# Changing a minibinder against a PepSY domain-containing protein

The target is a PepSY domain-containing protein from Methylophilaceae, possibly just one domain of it. Its site is a surface of beta strands and adjoining loops, which a 75-residue minibinder meets with its second and third helices.

Target sequence: MKSLKLAIFTFFIIFSIHAHARSAVPLINHDSISIVASEGKTLEASQVKQAIEIAARSRDWTVSNLDNGKLVARIVVRNKHTVMVEIGYDASHYSINYLDSVNMKYEVKNGQALIHPSYNKWVDFLKDSINSELSRL

Starting binder: SEEERRRNYLRARRLLGQLREIVRTGDSLSPFVTLYRQLIAAANLSGNKEFQRESREVRAALAAMLDADDARRAA

A model of the two together, with the target as the first chain:
């Protein structure tokens, strides 16, 4: 009985620590992601754009075009979290950079942008979807 | 510094006014996004939390512009 009570107590302490440790983390921007093309292949910027649009929309992001050729992708999660990113691209690289968010605990402390960990995860899912779509070209 | 925060506060006030004017006149998405990014940066550096509330209208306008552009391209 004593060892079981200690194990249960330890479990709750670890769980509580993990809950409190889910505070803001450094926001990760992706300033330049290399597009890996098969040897001998050359992608057009229009193919890259289309792959980004397809990948983003398949993950429930809306995608808008800017006059400068960049894209804005926006997602609403669980009807309360909003994330907007700006996506730049060319034939050999693309970028995903923070634009704005709602209910993501964004703040700047000592010159460092901090945000809810889910932002970095959702952007990683978007990045992986884009890379997967690009690999089919 | 206090001087840097004040400079960014004044910059954010000016940018917010410019964005409100674009909302009123119905100008295009790209200039709006450019100024909006500058507003968010200046507001954060000012340390003034009132900008989150005061920018609500401009943020809603941006979301509407983005949704309209996406819908147009889906057609």
């Amino acid at each position: 009985m004593k060892s079981l009570k200690l194990a249960i107590f330890t479990f709750f302490i670890i769980f509580s620590i993990h809950a409190h440790a889910r505070s803001a983390v450094p926001l990760i921007n992706h300033d330049s992601i290399s597009i890996v093309a098969s040897e001998g292949k050359t992608l057009e910027a229009s193919q890259v754009k289309q792959a980004i649009e397809i990948a983003a929309r398949s993950r429930d992001w809306t995608v808008s075009n800017l006059d400068n050729g960049k894209l804005v992708a926006r997602i609403v999660v669980r009807n309360k979290h909003t994330v907007m990113v700006e996506i730049g691209y060319d034939a050999s690289h693309y970028s995903i950079n923070y634009l704005d968010s709602v209910n993501m605990k964004y703040e700047v402390k000592n010159g460092q942008a901090l945000i809810h960990p889910s932002y970095n995860k959702w952007v990683d899912f978007l990045k992986d979807s884009i890379n997967s779509e690009l690999s089919r070209l | 510094s206090e001087e840097e925060r004040r400079r960014n506060y004044l910059r954010a006030r000016r940018l917010l006014g410019q964005l409100r004017e674009i909302v009123r006149t119905g100008d295009s998405l790209s200039p709006f996004v450019t100024l909006y990014r500058q507003l968010i940066a200046a507001a954060n550096l000012s340390g003034n939390k009132e900008f989150q509330r005061e920018s609500r209208e401009v943020r809603a306008a941006l979301a509407a512009m983005l949704d309209a552009d996406d819908a147009r391209r889906a057609a």

All structures and outcomes here are computed predictions, not laboratory measurements. Each candidate is made from, and compared with, the best design so far, called the incumbent.

## S30D

S30D is worth a look, because it is predicted to impair binding. Binder S30, in helix 2, rests against target D67 and hydrogen-bonds to its backbone. With aspartate, no reliable pose emerges, plausibly because two negative charges would meet. Serine stays.

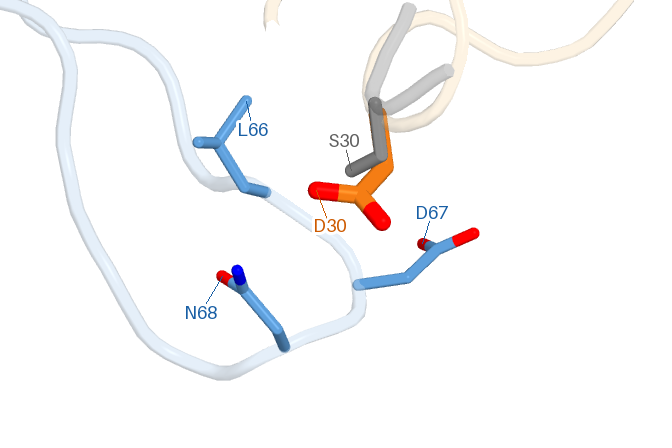
S30D near target L66, D67 and N68, with the old side chain gray, the new one orange and target residues blue. Only one of the repeated predictions is pictured each time, with dashes for its possible hydrogen bonds; the text counts only contacts that most of the models share.

## D69L

D69L seems to leave predicted affinity intact. In helix 3, binder D69 lies against target S64 and hydrogen-bonds to the backbone of target N65. Leucine keeps the packing but loses the bond, while binder A63 gains a backbone hydrogen bond to target R74, perhaps compensating. The incumbent stands.

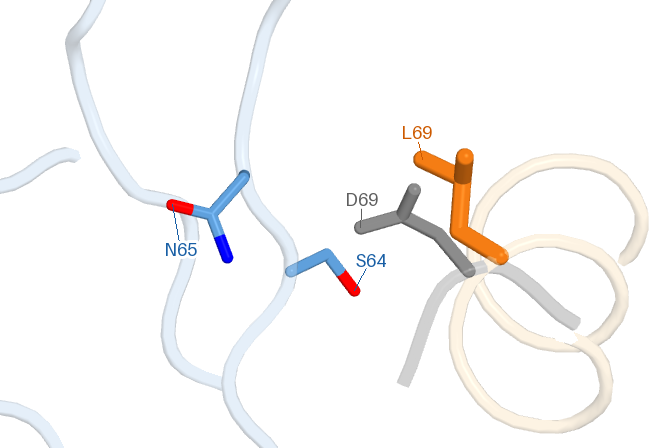
D69L beside target S64 and N65.

## L66A

For L66A, the predicted binding verdict is strongly unfavorable. Binder L66, in helix 3, presses against target V72 and R74, and its backbone hydrogen-bonds to target S64. Alanine yields no dependable pose, probably because a methyl group cannot fill the space leucine occupies. The change is dropped.

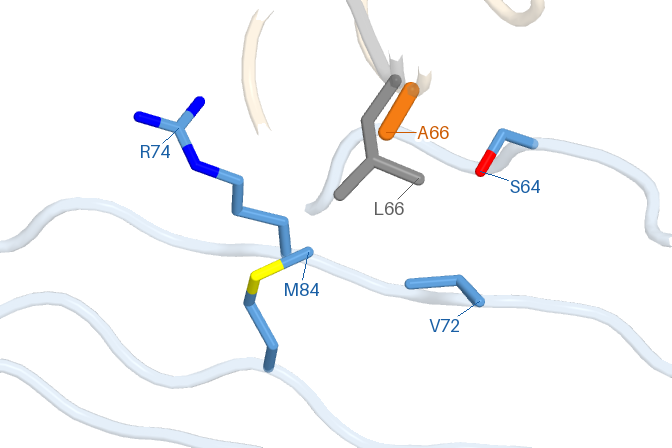
L66A with target S64, V72, R74 and M84.

## I40L

I40L versus the incumbent in predicted binding: advantage to the candidate. Binder I40, in helix 2, only grazes target L99 and D100, whereas leucine settles against D100. Leucine branches farther from the backbone and generally suits helices better, either of which may help. I40L is carried forward.

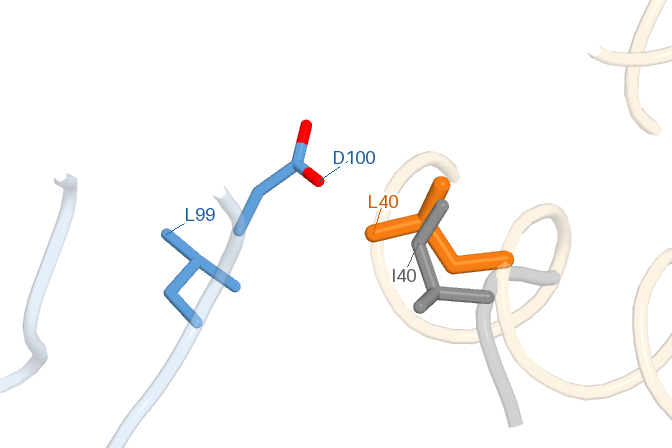
I40L beside target L99 and D100.

## Q52R

When Q52R enters the incumbent, predicted binding improves. Binder Q52, in helix 3, has no lasting target contact. The longer, positive arginine forms a salt bridge with target D100 and a hydrogen bond to the backbone of target S101. Binder R59 loses its own bridge to D100, so the gain may come from a better-placed charge and the added bond. Q52R is kept.

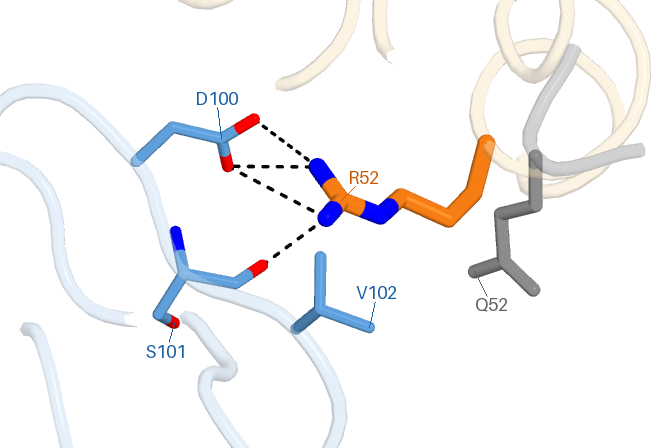
Q52R with target D100, S101 and V102.

## L66Y

L66Y merits a look, because it sharply impairs modelled binding. Binder L66 now nestles against target V72, R74 and M84, and tyrosine leaves the complex without a credible pose. Since alanine also fares badly, this spot appears to need a particular size and shape. Leucine remains.

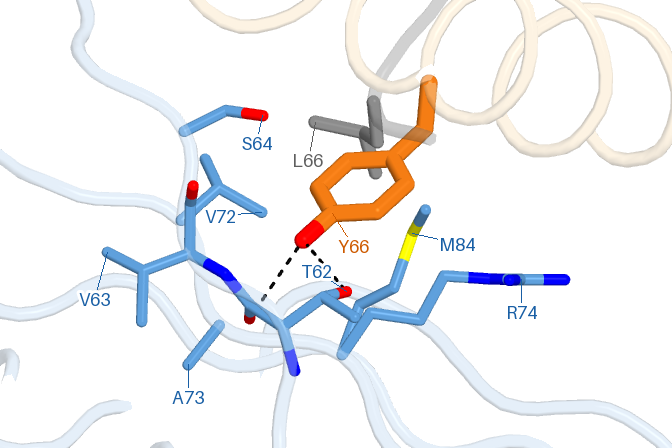
L66Y among target T62, V63, S64, V72, A73, R74 and M84.

## R37M

R37M seems to enhance predicted affinity. Binder R37, in helix 2, forms a salt bridge with target E86 and leans on target L99. Methionine gives up the bridge but lies along target E86, N97, Y98 and L99. Broader packing by a flexible, nonpolar chain apparently outweighs both the ion pair and a lost contact between binder D70 and target T62. R37M joins the incumbent.

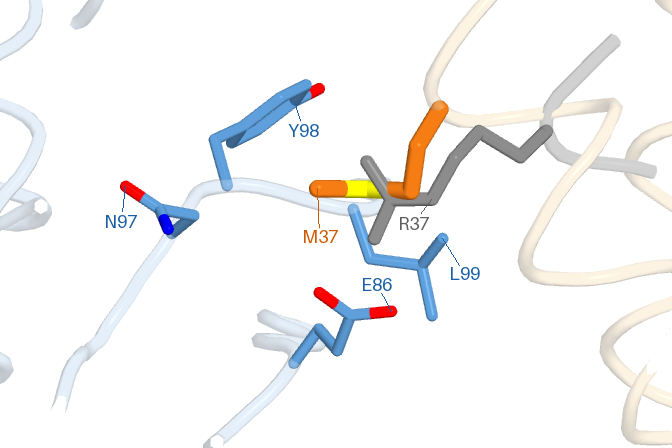
R37M with target E86, N97, Y98 and L99.

## S30D on the updated incumbent

This time, the predicted binding verdict on S30D is strongly unfavorable. Binder S30 sits against target L66 and D67. Aspartate forms a salt bridge with target R74 instead, but in a different pose. Repulsion from target D67 may again disfavor the original arrangement, and the new bridge does not make up for it. Serine stays.

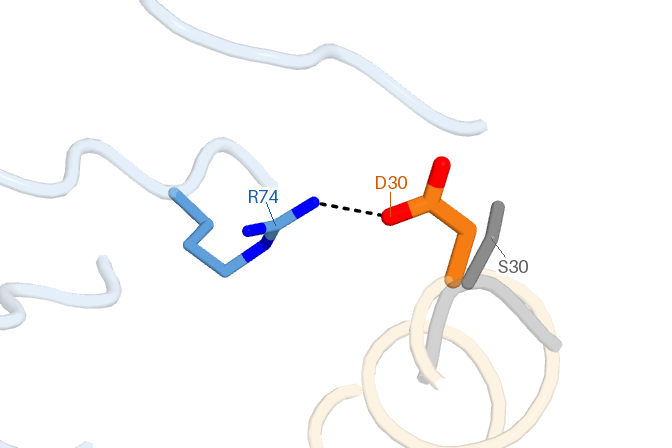
S30D and target R74, with the old binder laid onto the new pose.

## K49I

K49I versus the incumbent in predicted binding: a tie. Lysine and isoleucine at binder position 49 both merely brush target V108. This helix 3 position seems too peripheral for charge or hydrophobicity to matter much. Lysine is retained.

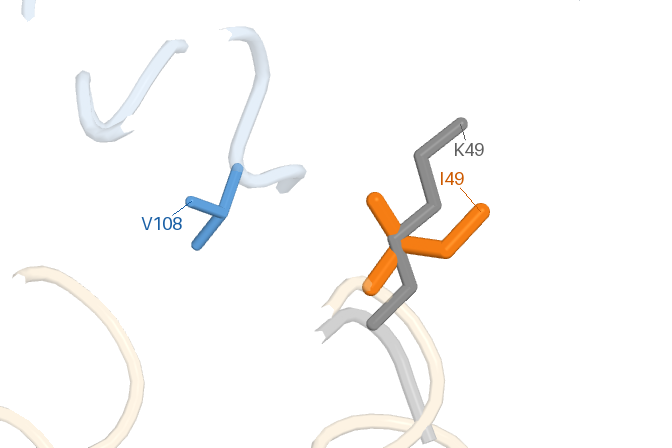
K49I near target V108.

## L40I

When L40I is introduced, restoring the original residue, predicted binding declines. Both side chains at binder position 40 contact target Y98 and L99, so the partners alone do not explain the drop. Binder R73 also comes near the like-charged target R57, which may contribute. The result agrees with the earlier preference for leucine, which stays.

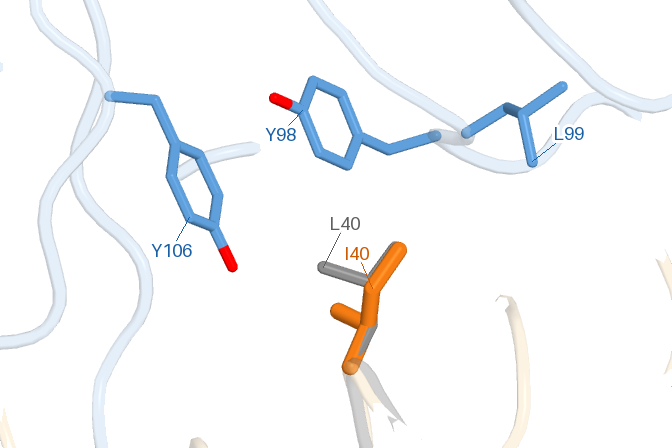
L40I with target Y98, L99 and Y106.

## R73K

R73K is worth a look, because it doesn't move predicted binding. Binder R73, near the end of helix 3, only skims target V63 and S64. Lysine hydrogen-bonds to the V63 backbone but sits close to the positive target R57, effects that may cancel. Arginine is retained.

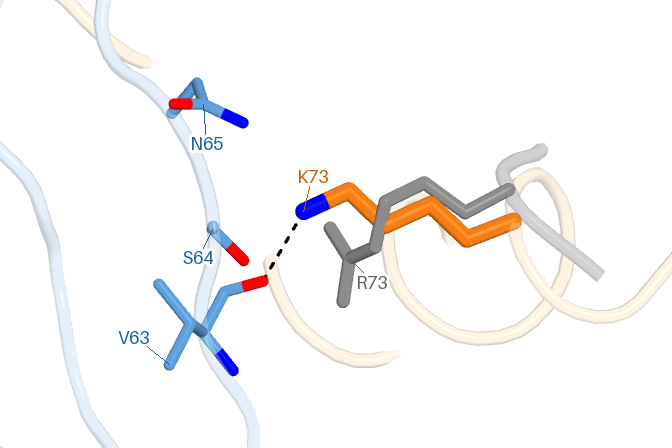
R73K beside target V63, S64 and N65.

## R73M

R73M seems to diminish predicted affinity greatly. No trustworthy pose is found, which the faint contacts of binder R73 with target V63 and S64 do not explain. Because lysine is tolerated, a positive or at least polar side chain may matter here. The change is discarded.

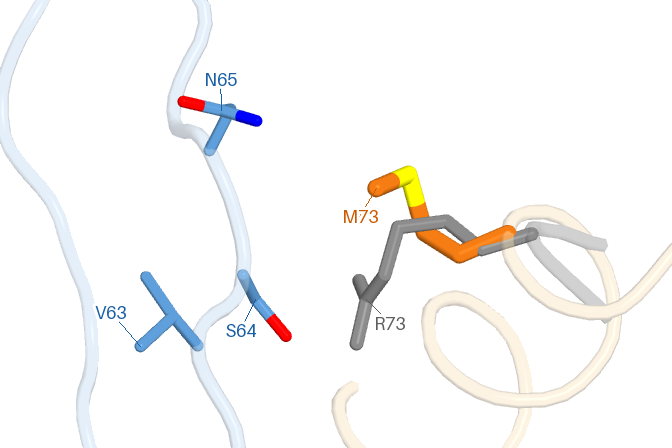
R73M laid onto the incumbent's pose, near target V63, S64 and N65.

## D69S

Looking at D69S, the predicted binding verdict is strongly unfavorable. Binder D69 hydrogen-bonds to target S64, while the shorter serine hardly reaches S64 or N65. Packing also disappears between binder S30 and target L66, binder V33 and target V72, and binder L66 and target R74. Leucine was tolerated in the starting design, so reach may matter more than charge. Aspartate stays.

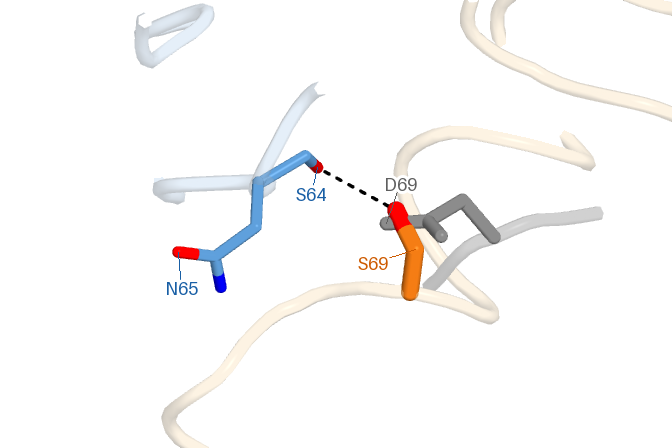
D69S beside target S64 and N65.

## V33N

V33N versus the incumbent in predicted binding: a large advantage to the incumbent. Binder V33, in helix 2, tucks against target L66, V72 and L99, all hydrophobic. Asparagine produces no convincing pose, probably because its amide would be buried without hydrogen-bond partners. Valine is kept.

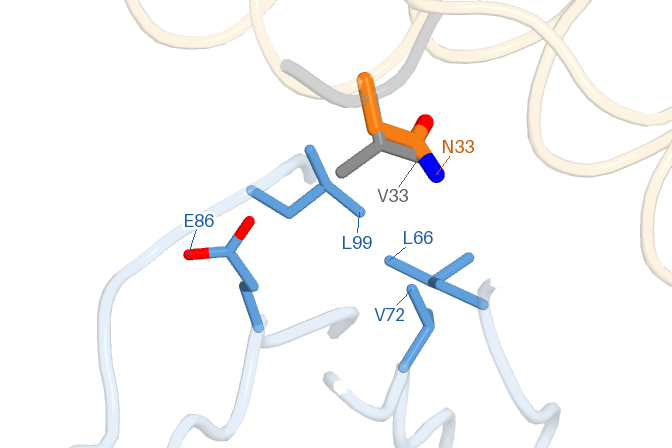
V33N laid onto the incumbent's pose, with target L66, V72, E86 and L99.

## L62F

When L62F is introduced, predicted binding declines steeply. Binder L62, in helix 3, fits against target M84 and L99. Phenylalanine is also hydrophobic, yet the complex finds no reliable arrangement, suggesting that a rigid ring is too bulky here. Leucine remains.

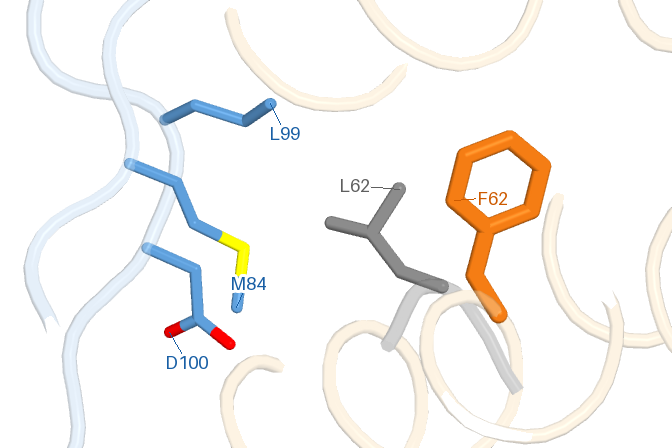
L62F laid onto the incumbent's pose, with target M84, L99 and D100.

## D67S

D67S deserves a look, because it impairs modelled binding. Binder D67, in helix 3, forms a salt bridge with target R74, which the neutral serine scarcely reaches. Binder L62 also loses contact with target M84, while binder D70 regains target T62. The missing charge pair is the likeliest cause, and aspartate stays.

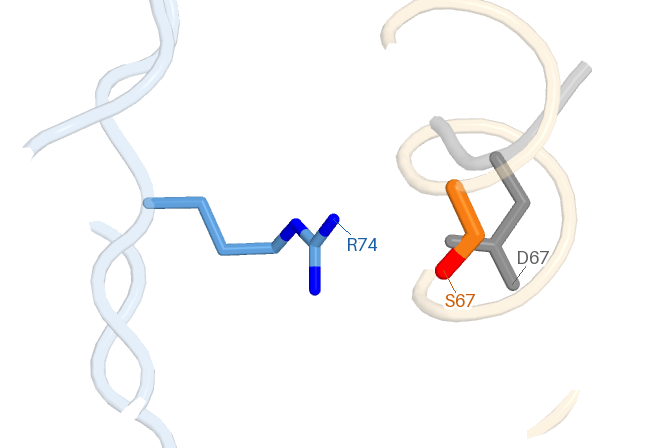
D67S facing target R74.

## L66D

L66D seems to diminish predicted affinity severely. Binder L66 lies against target V72, R74 and M84, and aspartate gives no dependable pose. Although R74 offers an opposite charge, a short carboxylate probably cannot replace leucine's nonpolar packing on V72 and M84. The change is dropped.

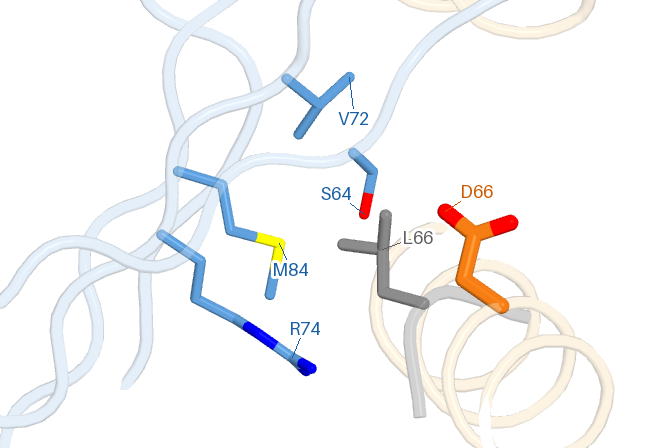
L66D laid onto the incumbent's pose, with target S64, V72, R74 and M84.

## L66Y on the updated incumbent

With R37M now present, the predicted binding verdict on L66Y is strongly unfavorable. Tyrosine again yields no credible pose where binder L66 meets target V72, R74 and M84. Smaller, larger and charged replacements all fare badly, pointing to a snug, leucine-shaped fit. The incumbent stands.

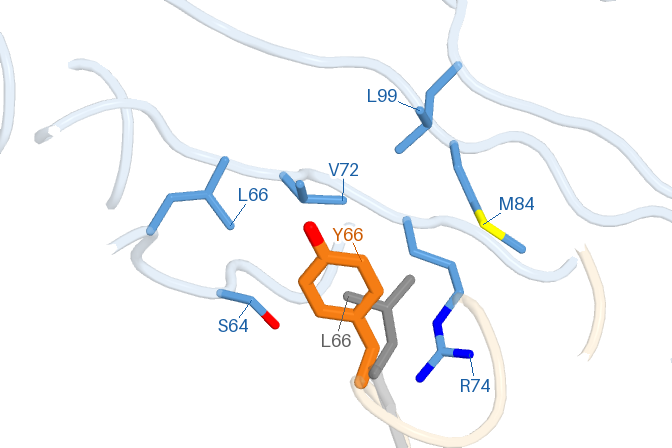
L66Y laid onto the incumbent's pose, with target S64, L66, V72, R74, M84 and L99.

## The overall best design

The best design carries R37M, I40L and Q52R. It has a confidently modelled interface and is predicted to bind far better than the starting design.

Final binder: SEEERRRNYLRARRLLGQLREIVRTGDSLSPFVTLYMQLLAAANLSGNKEFRRESREVRAALAAMLDADDARRAA

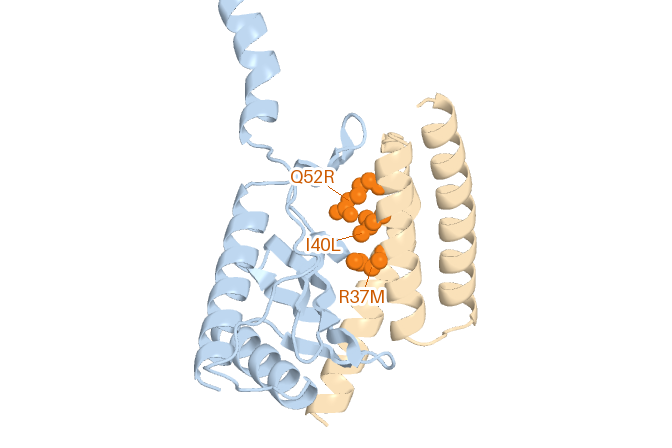
The final complex, with the target pale blue, the binder pale orange and side chains that differ from the start as orange spheres.

## What this target wants from a binder

The predictions favor medium-sized nonpolar side chains over the patch formed by target L66, V72, M84 and L99. Binder V33, L62 and L66 supply that core, with L29 and Y36 packing alongside. Binder M37 and L40 extend it toward target Y98, where methionine is preferred to arginine and leucine to isoleucine.

Around the core, they favor well-placed charges: binder R52 pairs with target D100, and binder D67 and D70 pair with target R74. Binder position 30 suits a small, neutral serine, position 69 seems to need enough length to reach target S64, and position 73 accepts arginine or lysine. Binder position 49 tolerates either lysine or isoleucine.

On the binder, the predictions argue against aromatic rings at 62 or 66, alanine or aspartate at 66, asparagine at 33, serine at 67 or 69, methionine at 73, and aspartate at 30, next to the target's own D67.